# Antibody substitutions against an Actinomycetes HMA domain-containing protein

The target is an HMA domain-containing protein from Actinomycetes.

Target sequence: MTTTVNVAGMTCGHCVSSVKEELAEVPGVTAVDVDLHSGGVSPVTIESSRELAPAEITEAVAEAGYSVA

Starting antibody Fv, with heavy (H:) and light (L:) chains each numbered sequentially: VH: EVQLVESGGGLVQPGGSLRLSCSASGFIFSIHRMHWVRQVPGKGLVWISFTNLFGDNIAYADSVRGRFIISRDNAKNTLYLEMNNLRGEDTAVYYCARSQQRAFDWGQGTLVTVSS VL: DIQLTQSPDSLAVSLGERATINCKSSQSLAGRDPTIQRLNWYQQRPGQPPRLLIHWGDVRASGVPDRFSGSGFGTDFTLTITSLQAEDVAIYYCQQSKTRPSTFGQGTKLEIK

Here is the predicted structure of the unmutated complex.
């Protein structure tokens, strides 16, 4: 399954790594890709073995230090 | 400004119960993971419990499992810790914490004293 | 569980001098991206809650003076305080945030000599 969300506030490689790590720890997530648009909204594509609740994604992104747009 | 204000601490006898509250402001409480950490006076920091945003992913330190219950009320921006069957070793300052980037923002703490 | 051992347990340093506090982890604290080290430092002044100083091993938290710095990689980490000031009297804790349960070092008490 593939889910795409827009994430605001990412500016650098540490930002990308933080978001990828928190999303990768969500049960069922198998891959995370970030299309970084520094200073704006960056699309994040999540591959998973199950349907993800939007709130799970929102929590993981918040823990990483950013927000779902 | 993140603010966390704990309350509900006090003196209780062994075997007793207390319920701690943590009032949160300055951030969107409902989307953040929340923690309890305690500190025996004059000693170090020990993590106790964690809850996710819905309260459906919860963890406890072994020393409190089965006796303490973490919960949250997102409508009231409040985190709770119900403490049952209290023992002398539970005497500590209890801190509420919000994690972000896996680091904690801390409340002021509330003292729980378990003594005969 | 990941164990953290701080050294020294206490130290006394003259005003204006450098203090160095070490934290050793039983396991590597590198994240998936090794430029992120899952090691935090906190300051706890007498009668106050802990205050975040450093996260990701070496990134100062907002409002923390640049005389505080973190360094280290893998299992060995250092907090350095230069130009020591009276308000730096505190207990300093390291914390690992790589695995649950998150664990803390035993603390290092810093005093003015």

All structures and binding effects described here are computed predictions, and none is an experimental measurement.

## 1. L:K98L

The first mutant carries L:K98L and ranks level with the starting design, which remains the incumbent. Neither lysine nor leucine at this CDR-L3 position keeps up a contact with the target. Exchanging a positive charge for a hydrophobic group probably matters little because the side chain has no partner across the interface.

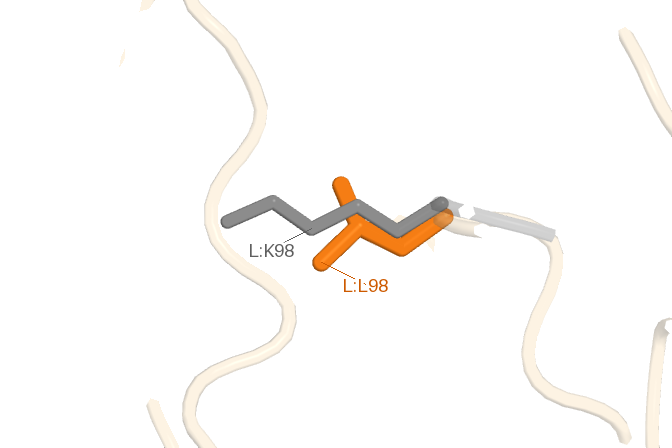
L:K98L is shown with the old side chain in gray and the new one in orange; target residues, blue in these close-ups, are too distant to appear here. The close-ups each come from a single predicted structure, whose polar contacts are dashed; some don't hold up in repeat predictions, and the text doesn't count them.

## 2. L:G31S

With L:G31S in CDR-L1, predicted affinity is essentially unchanged, and the incumbent stays. Glycine only grazes target E21, and serine does the same, without gaining a hydrogen bond from its hydroxyl. The neighboring L:R32 loses its packing against E21, at no evident cost.

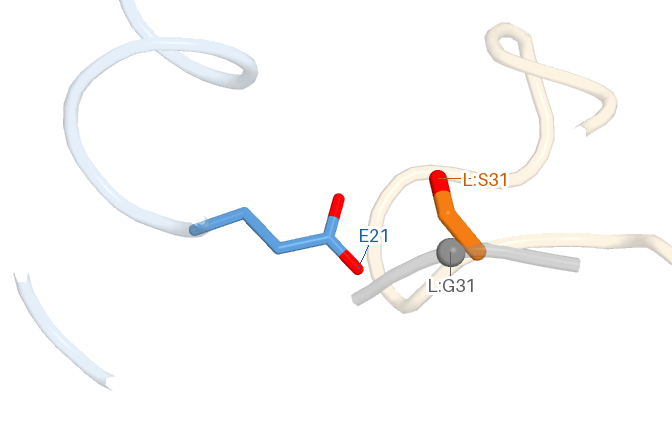
L:G31S is shown beside target E21.

## 3. H:S99H

H:S99H makes a far poorer predicted binder and is discarded. In the incumbent, this CDR-H3 serine hydrogen-bonds to target E63, a helix residue that H:R33, H:Q101 and H:R102 also engage. The mutant cannot be placed reliably on the target, so its contacts are unknown. One plausible reading is that an imidazole ring is too bulky for a crowded spot that suits a small hydroxyl.

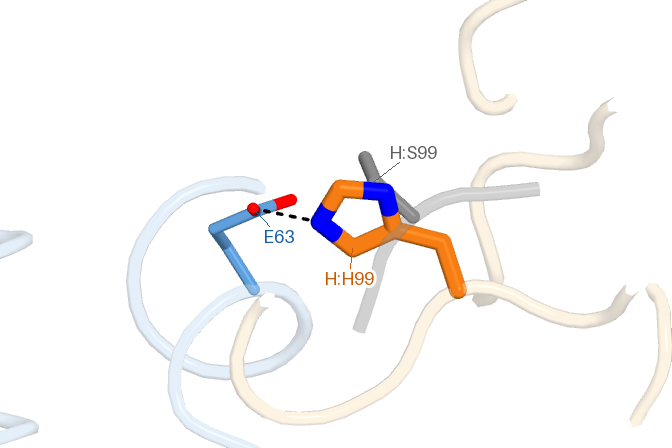
H:S99H is shown with target E63.

## 4. H:I31K

The H:I31K mutant comes out behind in the prediction, so isoleucine stays. In CDR-H1 it rests against target T58 and A62, whereas lysine leaves T58 and only brushes A62.

The changes spread to other residues. H:H32 loses A62, H:L53 loses A55, and H:R33 gives up its salt bridge to target E22. New packing of H:N52 with E59, H:Q101 with A64 and L:R32 with A24 does not compensate. A flexible, charged side chain seems a poor match for the small methyl-bearing patch that isoleucine covers.

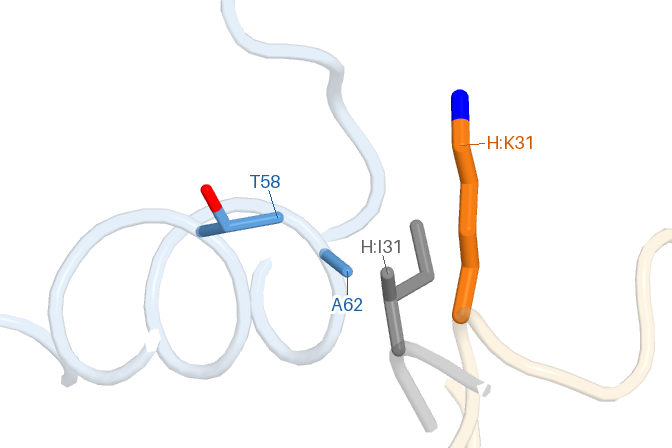
H:I31K is shown with target T58 and A62.

## 5. L:T35I

Predicted affinity rises with L:T35I, and this mutant becomes the incumbent. The CDR-L1 threonine hydrogen-bonds to target H14, while isoleucine lies against that histidine instead. Both side chains branch at the beta carbon, so the substitution keeps a similar base while replacing the hydroxyl with nonpolar bulk.

Nearby, L:R32 gains a backbone hydrogen bond to target E21 and a contact with A24, and L:I36 reaches S18. H:Q101 loses its hydrogen bond to the backbone of target A64. The gain may reflect both better coverage of the histidine and a closer seating of the whole loop.

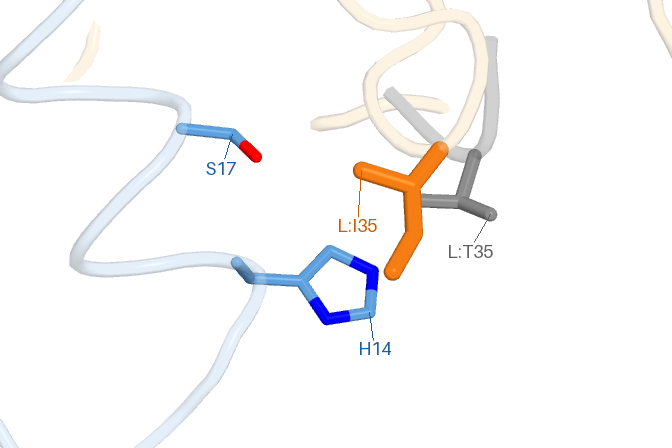
L:T35I is shown with target H14 and S17.

## 6. H:S99R

H:S99R ranks far lower than the incumbent and is dropped. Arginine replaces the serine's hydrogen bond with a salt bridge to target E63 and also lies against that residue, while H:R33 loses its own packing there.

Complementary charge is therefore not enough. Histidine and arginine are both much larger than serine, and both fare badly, which suggests that space is limiting. Arginine also brings another positive charge to a glutamate already attended by H:R33 and H:R102.

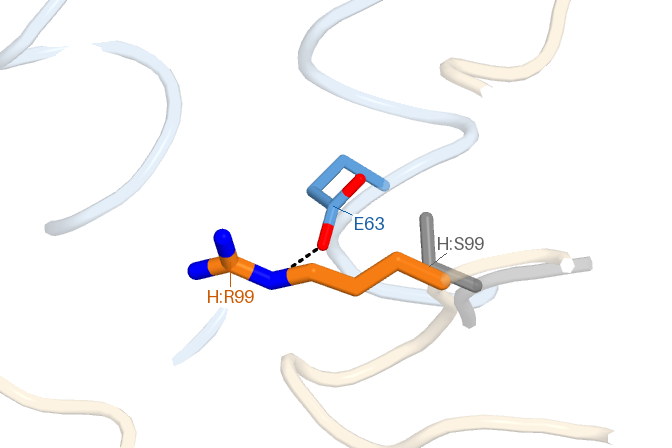
H:S99R is shown with target E63.

## 7. H:I31L

The substitution H:I31L is predicted to destabilize the complex and is not kept. Like lysine, leucine loses target T58 and barely reaches A62, and H:H32 again loses its contact with A62. H:Q101 recovers its hydrogen bond to the backbone of target A64, but this does not offset the losses.

Leucine matches isoleucine in size and hydrophobicity, so charge alone cannot explain the pattern at this position. The likelier requirement is shape, with isoleucine's beta branch placing carbon where the target helix can meet it.

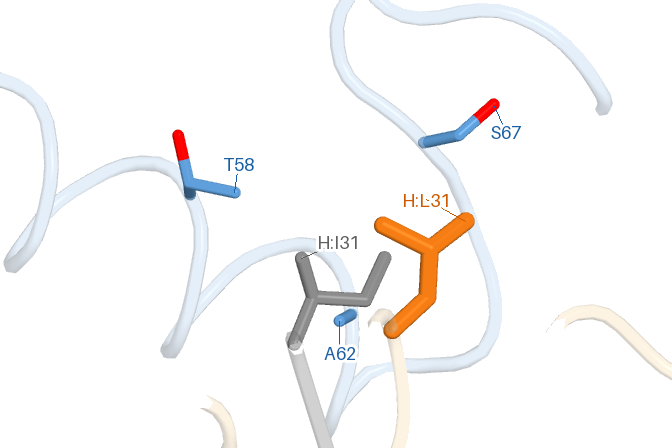
H:I31L is shown with target T58, A62 and S67.

## 8. H:Q101T

H:Q101T yields a better predicted binder and joins L:T35I in the new incumbent. This CDR-H3 glutamine makes a backbone-to-backbone hydrogen bond with target E63 and touches G65, in the loop just beyond the helix. Threonine keeps the hydrogen bond and gives up G65.

Since nothing is added, the contacts do not explain the improvement. A shorter, branched side chain might help hold the loop in its bound shape, but that is conjecture.

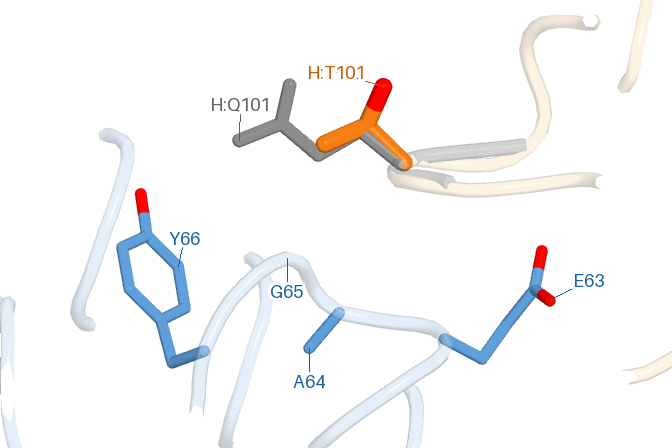
H:Q101T is shown with target E63, A64, G65 and Y66.

## 9. L:R32S

L:R32S leaves the prediction about where it was, so arginine is retained. In the incumbent, this CDR-L1 residue lies along target E21 and A24 and makes a backbone hydrogen bond to E21. Serine keeps only a glancing contact with E21, while L:I35 picks up target G13.

The arginine forms no salt bridge here, despite the acidic neighborhood. Its contacts may contribute little, or the small adjustment of the loop may make up for them.

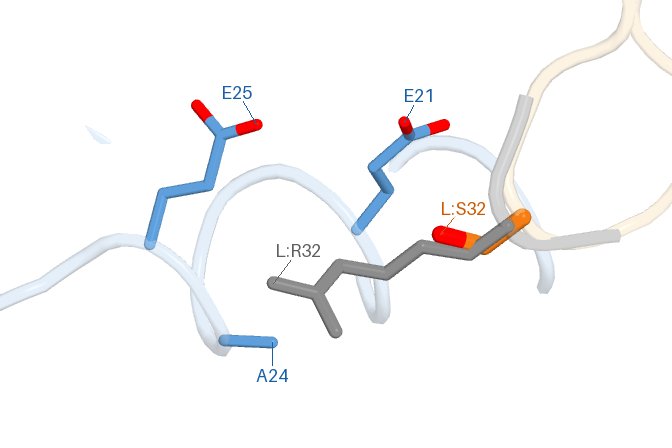
L:R32S is shown with target E21, A24 and E25.

## 10. L:I36N

Predicted affinity falls with L:I36N, and the incumbent stands. The CDR-L1 isoleucine covers target H14, S17 and S18 along a helix. Asparagine replaces that packing with hydrogen bonds to S17 and to both the side chain and backbone of H14.

Polar groups must shed water before they pair, so new hydrogen bonds can bring little net benefit. As at L:35, this part of the target appears to prefer a nonpolar cover, even though its own residues are polar.

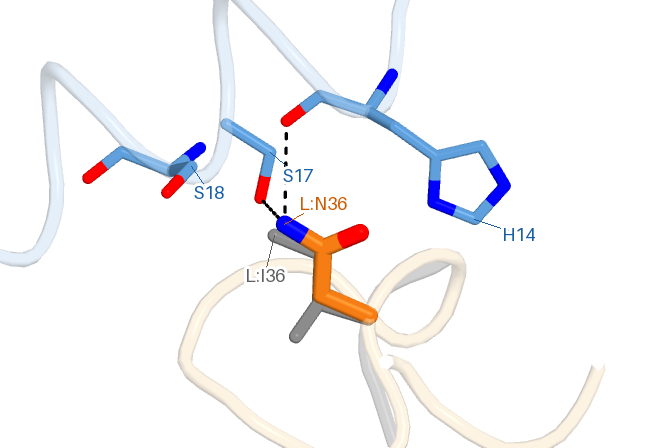
L:I36N is shown with target H14, S17 and S18.

## 11. H:T101W

The H:T101W mutant ranks about even with the incumbent, which keeps its threonine. Tryptophan preserves the backbone hydrogen bond to target E63 and restores contact with G65, and H:R102 gains packing against E63.

The position evidently has room for a large ring, but the extra contact brings no predicted benefit. Tryptophan's parity with threonine also shows that small size is not required. All the residues tried here share the backbone bond, and the contacts leave glutamine's lower ranking unexplained.

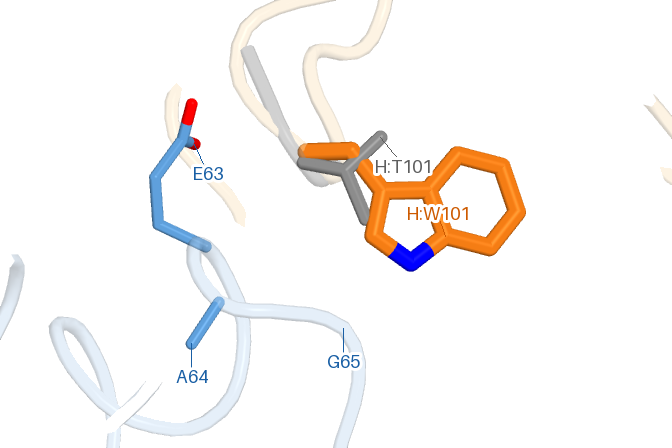
H:T101W is shown with target E63, A64 and G65.

## 12. H:L53S

H:L53S comes out ahead in the prediction and is carried forward with L:T35I and H:Q101T. The CDR-H2 leucine touches target A55 and E59, and its backbone hydrogen-bonds to E59. Serine lets go of A55, keeps both interactions with E59, and adds a side-chain hydrogen bond to that glutamate.

A hydroxyl is a good donor for a carboxylate, which probably makes serine a more suitable neighbor than leucine. The contrast with L:I36N suggests that the value of a polar substitution depends on its partner, which here is charged.

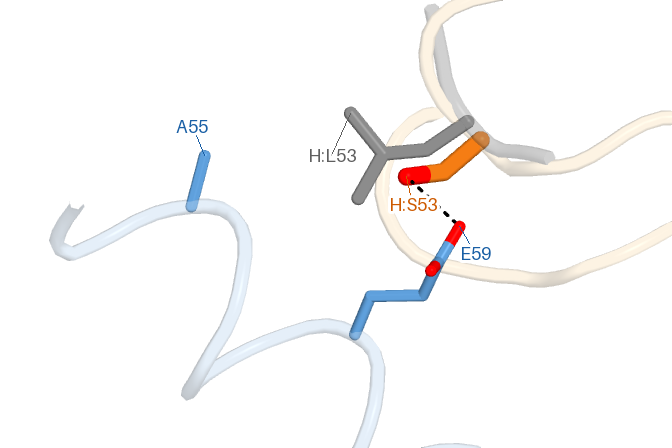
H:L53S is shown with target A55 and E59.

## 13. L:R38S

With L:R38S, the mutant is a poorer predicted binder and is set aside. In the incumbent, this CDR-L1 arginine forms salt bridges with target E21 and E22. Serine is short and neutral, and has no lasting contact with the target.

The surroundings rearrange: H:R33 gains a salt bridge to E63, H:R102 settles against E22, and L:I36 shifts from H14 toward E21, which L:R32 no longer lies against. These changes do not make good the loss. Unlike L:R32, this arginine pairs its charge directly with the target, which likely explains why it is harder to replace.

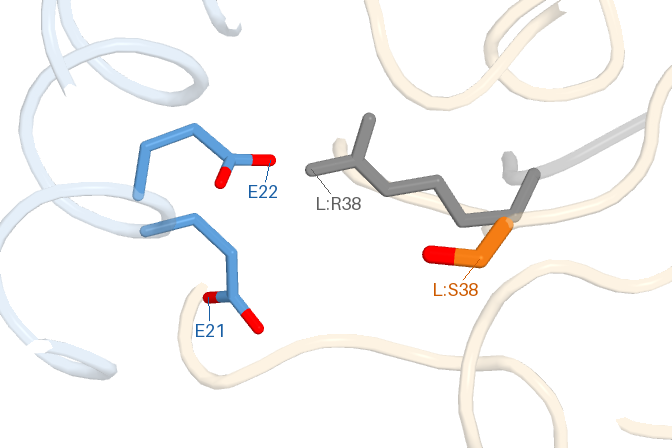
L:R38S is shown with target E21 and E22.

## 14. L:D33T

L:D33T ranks lower, so the incumbent keeps aspartate at this CDR-L1 position. Aspartate both hydrogen-bonds to target S17 and fits closely against it. Threonine retains a hydrogen bond but loses the close fit, while L:I35 gains contact with target G13.

A carboxylate may be the stronger acceptor for the serine hydroxyl, or may better support the loop's shape. The result also shows that removing a negative charge does not automatically help against an acidic target.

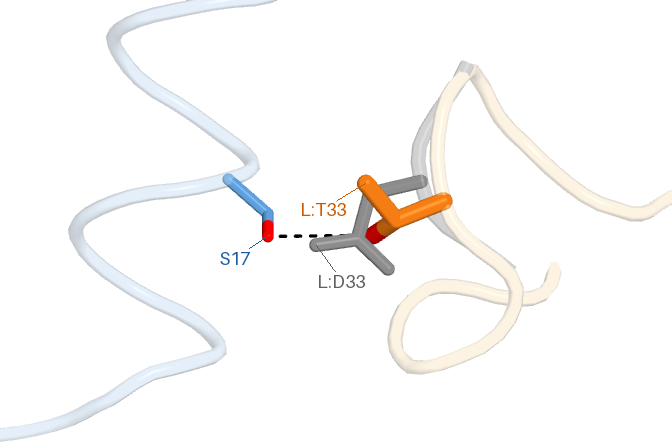
L:D33T is shown with target S17.

## 15. H:S53D

H:S53D is predicted to destabilize the complex severely, and serine stays. Aspartate maintains the backbone hydrogen bond and the packing with target E59. However, the serine's side-chain hydrogen bond disappears, and a negative charge now sits close to the glutamate.

Repulsion between the carboxylates is the likely cause. Taken together, the variants at this position suggest that E59 favors a hydrogen-bond donor, tolerates a nonpolar neighbor such as leucine, and strongly disfavors an acid.

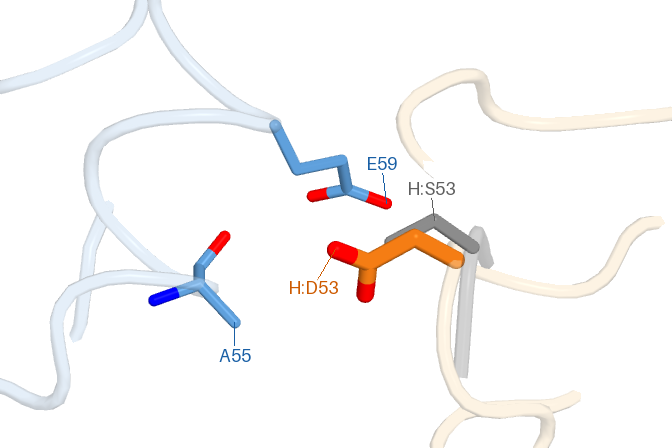
H:S53D is shown with target A55 and E59.

## 16. L:V59I

L:V59I has no appreciable effect on predicted affinity, and the incumbent is unchanged. Valine and isoleucine at this CDR-L2 position both rest against target H14. The additional carbon finds no new partner, so valine appears to provide enough cover already.

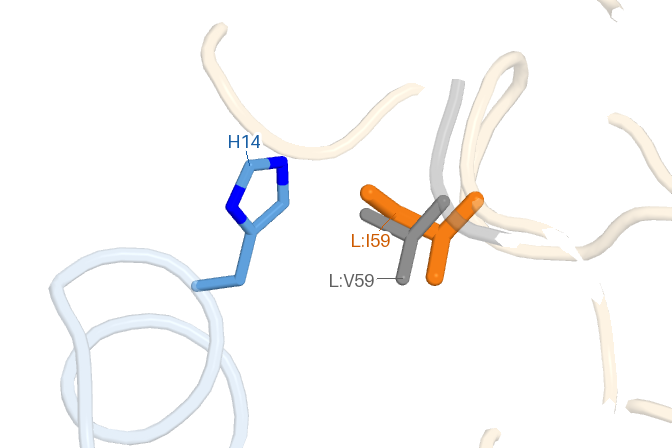
L:V59I is shown with target H14.

## The final design and what the target favors

The best design combines L:T35I, H:Q101T and H:L53S. It ranks far higher than the starting antibody, and its interface is predicted with confidence.

Final sequences: VH: EVQLVESGGGLVQPGGSLRLSCSASGFIFSIHRMHWVRQVPGKGLVWISFTNSFGDNIAYADSVRGRFIISRDNAKNTLYLEMNNLRGEDTAVYYCARSQTRAFDWGQGTLVTVSS VL: DIQLTQSPDSLAVSLGERATINCKSSQSLAGRDPIIQRLNWYQQRPGQPPRLLIHWGDVRASGVPDRFSGSGFGTDFTLTITSLQAEDVAIYYCQQSKTRPSTFGQGTKLEIK

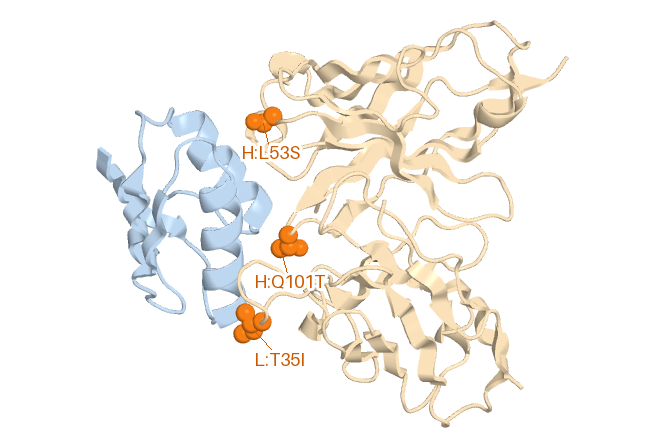
The whole final complex is shown with the target in pale blue, the binder in pale orange, and the side chains that differ from the start as orange spheres.

Around target H14, S17 and S18, the predictions favor nonpolar cover from L:I35 and L:I36, alongside L:W56 and L:V59. L:D33 is preferred over threonine as a partner for S17. On target T58 and A62, they favor the specific shape of H:I31 over either leucine or lysine.

The target's glutamates call for well-placed positive charges and donors. L:R38 and H:R102 pair with E21 and E22, and H:R33 with E22 and E59, although only L:R38 among these arginines is tested by substitution. Small hydroxyl side chains are favored at H:53 for E59 and at H:99 for E63. H:101 binds E63 through its backbone, with threonine preferred to glutamine and tryptophan doing about as well as threonine.

The predictions most strongly disfavor bulk at H:99 and a negative charge at H:53. They also argue against removing the charge of L:R38 or trading the packing of L:I36 for hydrogen bonds. The substitutions tried at L:31, L:32, L:59 and L:98 make little predicted difference.